A phenylalanine sits among prolines in the C-terminal tail of the target, a bacterial phosphoribosyl-ATP diphosphatase. That tail, the helix before it and a loop from early in the chain form the site for an 80-residue helical minibinder. Every structure and outcome here is a computed view of the interface, and none has been measured at the bench.

Target sequence: MNDHQKKVKEFMAVFGQSAPESFSPEVFPGILRVSLIEEEAKEFRAAVAAQDWVEVVDAICDLLYVTYGAAVALGVDIEPFFSEVHRSNMSKLDKGRPIYRADGKVIKSSDWSPPDILGLLADQTDVPFPSLP

Starting binder: MTKEELMEKVTEMVDNPENPVDISKEVIKKADDKDKAFKELLETAREVLSEKGLSDEEIRRHYKIIYVAWRLALKQLAAE

Predicted structure:
């Protein structure tokens, strides 16, 4: 677990917020976590529109904080998922080169592969059966 | 679902790791007994993966993936 998520987990523990030790979608506070992210995204948009660069930087940090908070609330160490998403994003290279849309968005190459999110979730899940046939 | 249909679905799941939740939903929707259907899915997965020459450790990892996919499928269907 990286230092950012560790700090957010510490905050959530001090303030009595749910922080499961393993992947726990059944107890995830979805309404709250969506609301927190949307609120910080709104503040980010407002700071950019105002050209308030101090507030833009603050809003970036607040978005990171509530996003790591969602990972903590889900019982997920997000670091291996972020690395796999990065691997997937970098697999968009066509023969070692990025391909761009007219708006600057990187598009998928024929060598692209999706991130293995489900497999990484399984690695962070407590199973009720210790051995299988 | 017939054994042949289940073999086909499990093969698709192993060859295309993007689909396990959707395949689990299909199996759940056709099941009279969800616990029995899950056990049959795992047994079928063992057969498919063993035929492909996967190790016991690799097969065990696939069981965890199927279990997670099954839990997510149940939760998504309950929310529909």

The binder's fourth helix makes most of the contacts, with R61 pairing with target D116 and D123, and Y67 lying against the tail phenylalanine, target F129. Each trial mutates the template, meaning the best binder so far.

Trial 1 combines E43→K and Y63→N. Binder E43, in helix 3, has no lasting contact, while Y63, in helix 4, rests on target L132 and P133. Predicted affinity is about level, and the template stays. K43 is also free of the target, and N63 hydrogen-bonds to the backbone of target P133. This bond and new backbone bonds from binder K64 may offset the lost ring.

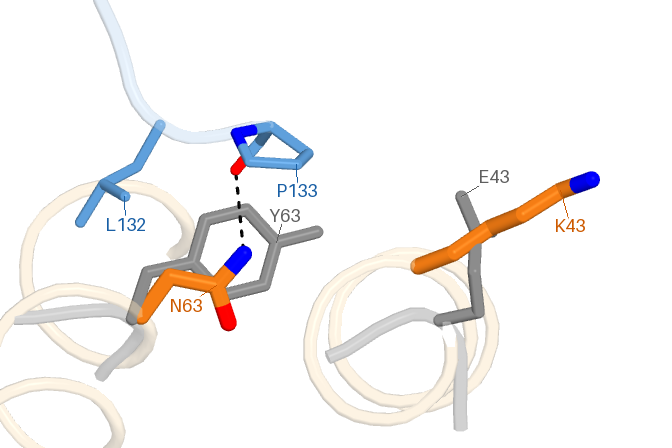
Y63→N and E43→K, with old side chains in gray, new ones in orange, and target L132 and P133 in blue. Only one of the repeated predictions is pictured each time, with dashes for its possible hydrogen bonds; the description keeps to bonds found in a majority of the models.

Trial 2 makes I65→F in helix 4, where the isoleucine fits against L118, G119 and A122 of the target helix. The calculation has no clear preference, so I65 remains. The phenylalanine reaches only target L118, and its larger surface perhaps makes up for the narrower contact.

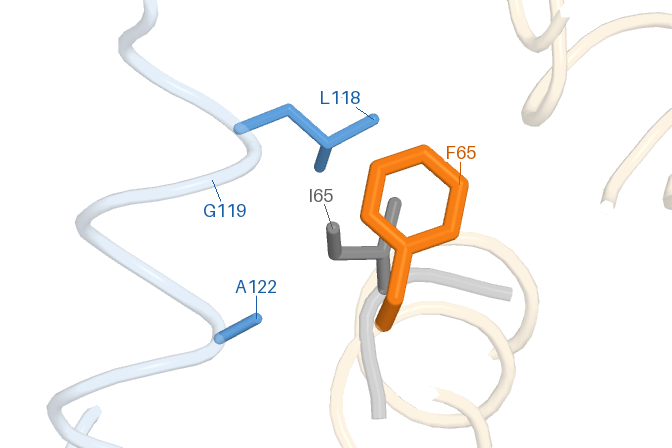
I65→F beside target L118, G119 and A122.

Trial 3 pairs E18→A, at a loop residue that grazes target P114, with E43→Q, at one without steady contact. The variant performs much like the template in silico and is set aside. Neither new side chain engages the target, which suggests these peripheral charges matter little.

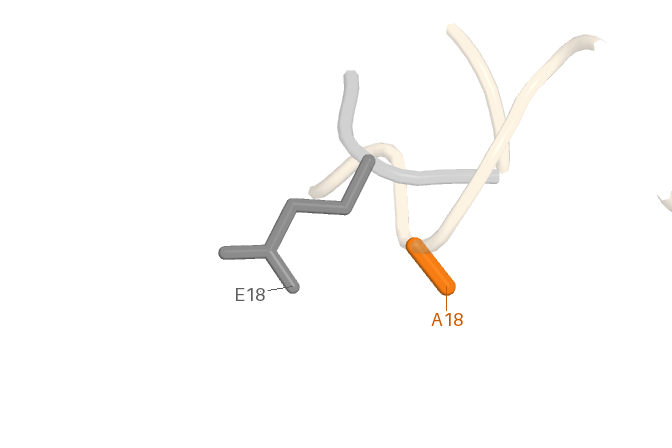
E18→A, with the old binder overlaid on the new pose and no target residue near enough to draw.

In trial 4, Y63→R replaces the ring lying on target L132 and P133. The modelled interaction hardly changes, and the mutation is dropped. Arginine only brushes target F129, L132 and P133, and binder R46 loses its backbone bond to P133. The tyrosine's hold on the tip of the tail seems dispensable.

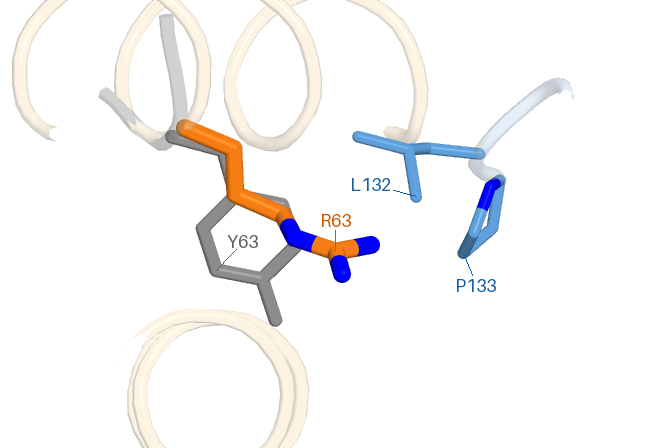
Y63→R near target L132 and P133.

Trial 5 changes two helix 4 residues, R60→F and Y63→L. Both originals contact target L132, and Y63 also meets P133. Predicted affinity rises, and this becomes the template. F60 spreads over target V127, F129, P130 and S131, while L63 settles against F129. Nonpolar side chains plausibly suit this largely hydrophobic stretch, though neither mutation can be credited alone.

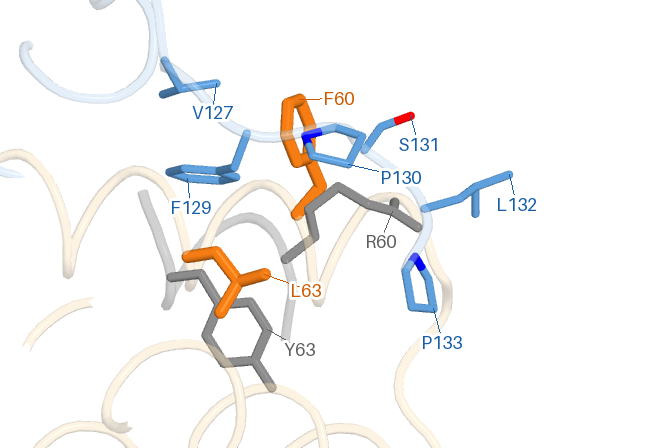
R60→F and Y63→L with the target tail, including V127, F129 and L132.

Trial 6 tries L72→I farther along helix 4, where leucine just skims target F23 and L118. The mutation is favored by the calculation and is carried forward. Isoleucine makes only a glancing contact with target L118, so the contacts do not explain the gain.

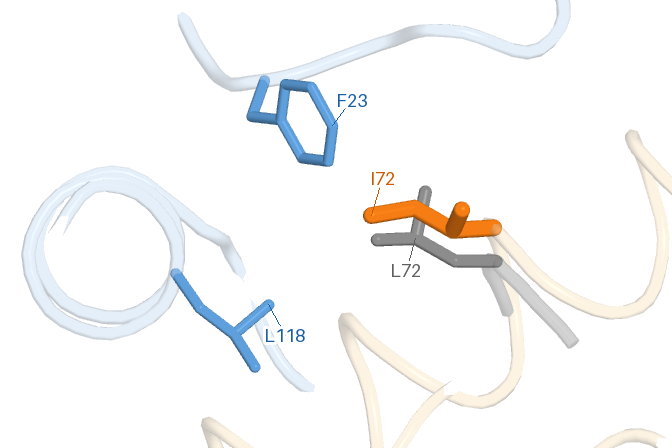
L72→I alongside target F23 and L118.

Trial 7 introduces K75→V near the end of helix 4, where lysine leans on target E26. The modelled interaction gets stronger, and V75 joins the template. Valine contacts both P25 and E26 of the target, while binder I72 now meets target F23 and binder K64 lies against target A122. The lysine had no salt bridge to lose, and a compact nonpolar group probably fits better beside the proline.

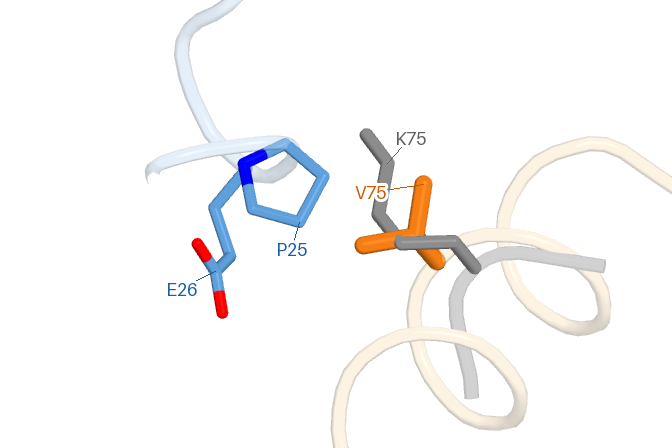
K75→V at target P25 and E26.

Trial 8, I72→A, shortens the side chain resting on target F23. Predicted affinity falls sharply, so I72 is retained. Alanine keeps no stable contact, and its methyl group is probably too short to cover the aromatic ring.

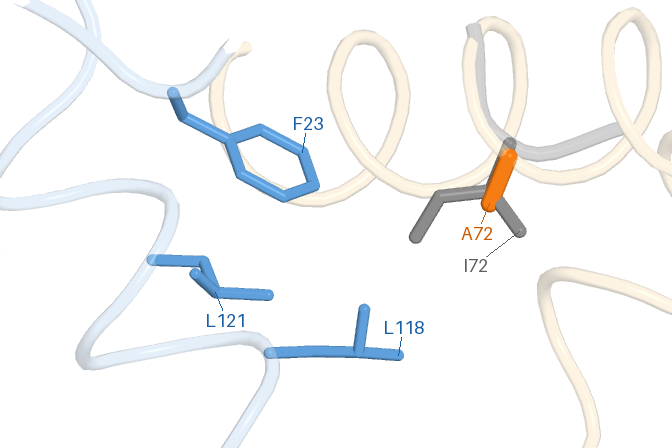
I72→A with target F23, L118 and L121.

Trial 9 makes D56→E early in helix 4, where aspartate lies against target L132. The result is a comparable predicted binder, and the template is unchanged. Glutamate keeps the charge but only grazes that leucine, suggesting a contact of little weight.

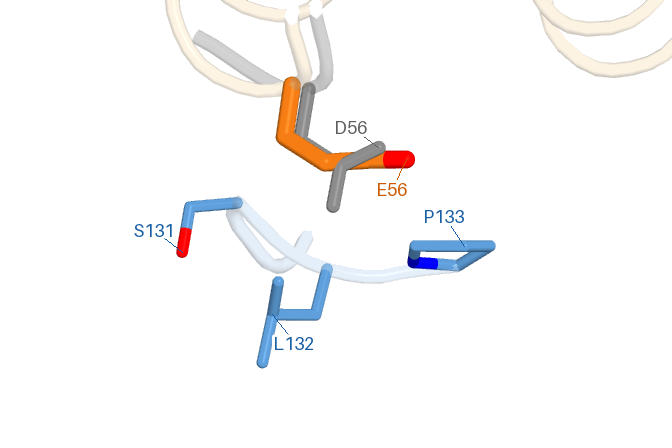
D56→E near target S131, L132 and P133.

Trial 10 combines K64→Y and V75→I. Binder K64 bonds to the backbone of target A122 and lies along A122 and V127, while V75 touches target P25 and E26. The pair is strongly disfavored by the calculation and is discarded. The pose shifts, putting Y64 on target V127 and F129 and I75 on target F23, and binder L42, F60 and Y67 each lose a tail contact. Added bulk may displace the helix, but either mutation could be responsible.

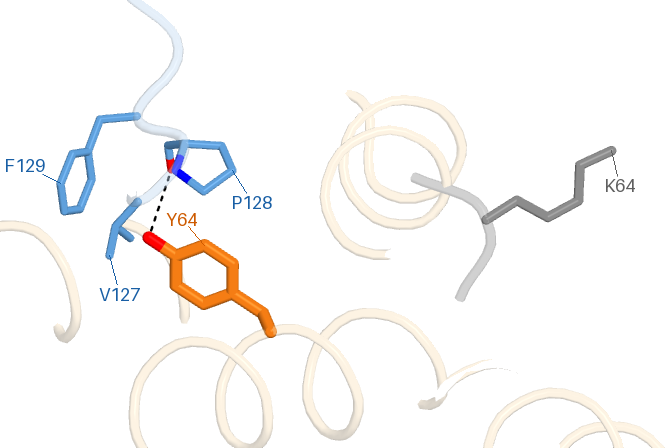
K64→Y by target V127, P128 and F129, with the old binder overlaid on the new pose.

Trial 11 places P20→F in helix 2, where proline touches target L118. Predicted affinity holds about steady, and P20 stays. Phenylalanine meets the same leucine and nothing more, so its extra size apparently goes unused.

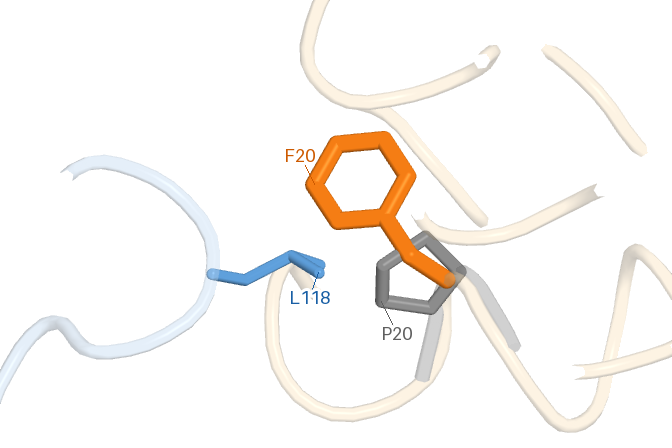
P20→F next to target L118.

Trial 12 tests R71→L in helix 4. The arginine forms a salt bridge with target E26, and both rests against target F23 and hydrogen-bonds to its backbone. This variant underperforms in silico and is not kept. Leucine holds no contact, probably because it lacks the reach, charge and hydrogen-bond donors that suit this loop.

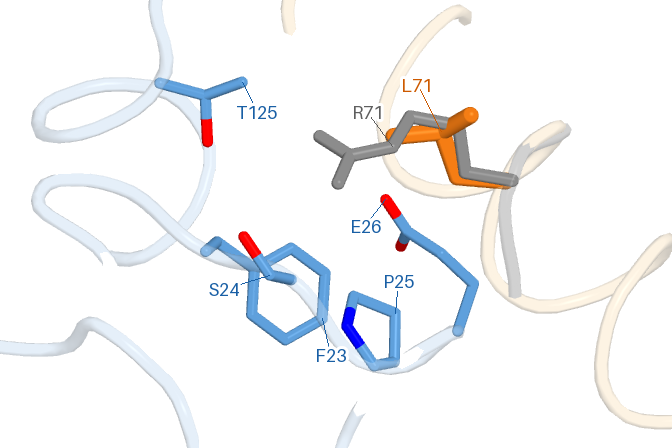
R71→L with target F23 through E26 and T125.

In trial 13, D35→E lengthens a helix 3 residue that has no regular partner on the target. The calculation rates the two about equally, leaving D35 in place. Glutamate finds no partner either, consistent with a conservative change outside the interface.

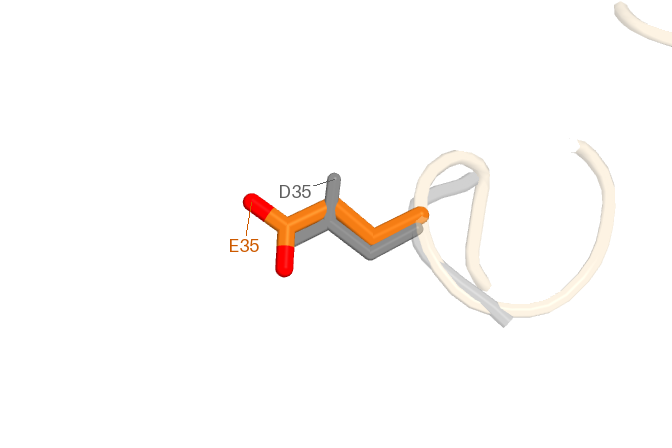
D35→E, with no target residue close enough to show.

Trial 14 joins V68→M with R71→D. Binder V68 nestles among target F23, L118, L121, A122 and T125, and R71 holds target F23 and E26. The modelled interaction gets much weaker, and neither mutation is adopted. Methionine keeps the valine's neighbors, but D71 has no lasting contact, and binder L42 and F60 lose some of their tail contacts. Aspartate may be repelled by target E26 and methionine may crowd the pocket, though their effects are not separated.

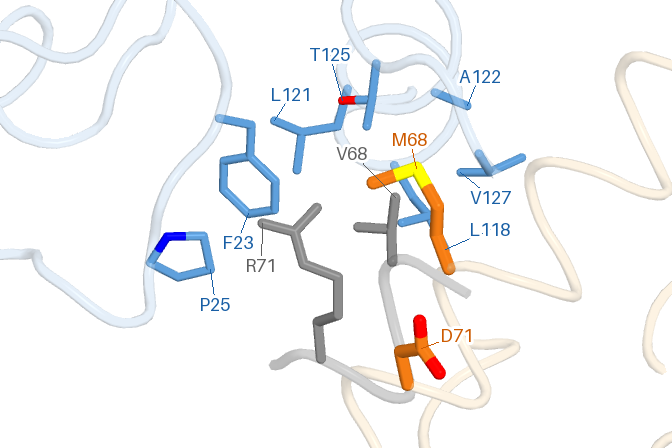
V68→M and R71→D amid target residues including F23, L118, L121, A122 and T125.

Trial 15 makes R46→K in helix 3, where arginine lies on target L132. Predicted affinity scarcely moves, and the template keeps R46. Lysine touches the same residue, so either long basic side chain seems adequate.

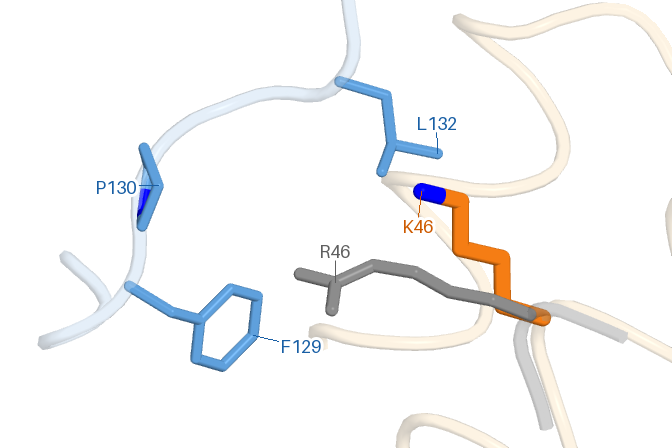
R46→K near target F129, P130 and L132.

Trial 16, R71→E, reverses the charge of the residue that engages target F23 and E26. It gives a poorer predicted binder, and R71 stays. Glutamate makes no persistent contact. Repulsion from target E26 may contribute, but neutral leucine is also disfavored, so loss of the arginine's interactions is the likely common cause.

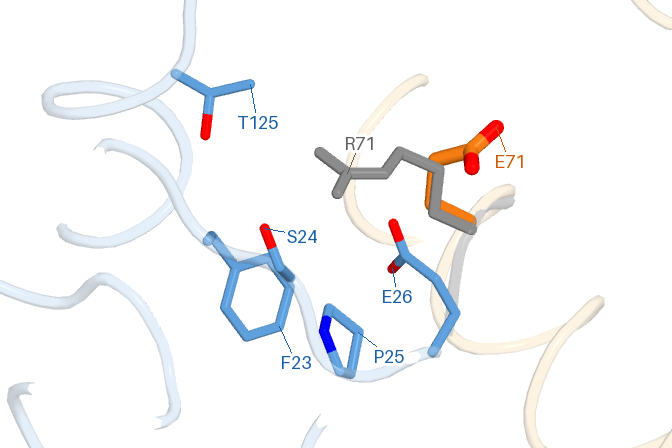
R71→E beside target F23 through E26 and T125.

The best design of the series is the template from trial 7, carrying R60→F, Y63→L, L72→I and K75→V. It is a far better predicted binder than the start, and its interface is modelled with confidence.

Final binder: MTKEELMEKVTEMVDNPENPVDISKEVIKKADDKDKAFKELLETAREVLSEKGLSDEEIFRHLKIIYVAWRIALVQLAAE

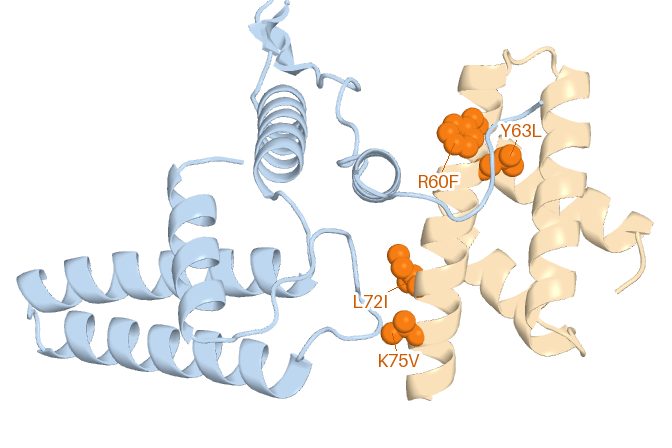
The final complex, with the target in pale blue, the binder in pale orange and side chains that differ from the start as orange spheres.

Against this target, the predictions favor a mostly hydrophobic face on binder helix 4, flanked by arginines. F60 and L63, favored as a pair, join Y67 around target F129. I65 and V68 cover the target helix, and the branched I72 and V75 meet target F23 and P25. Position 71 prefers arginine, which reaches both target E26 and the F23 backbone. Binder R61 bridges target D116 and D123, though it and Y67 are never varied.

The calculation argues against shrinking position 72 to alanine or putting leucine or glutamate at 71. It also strongly disfavors K64→Y with V75→I, and V68→M with R71→D, so lysine at 64 and valine at 68 and 75 are the safer choices. The substitutions tried at binder positions 18, 20, 35, 43, 46 and 56, around or outside the interface, leave predicted affinity about where it is.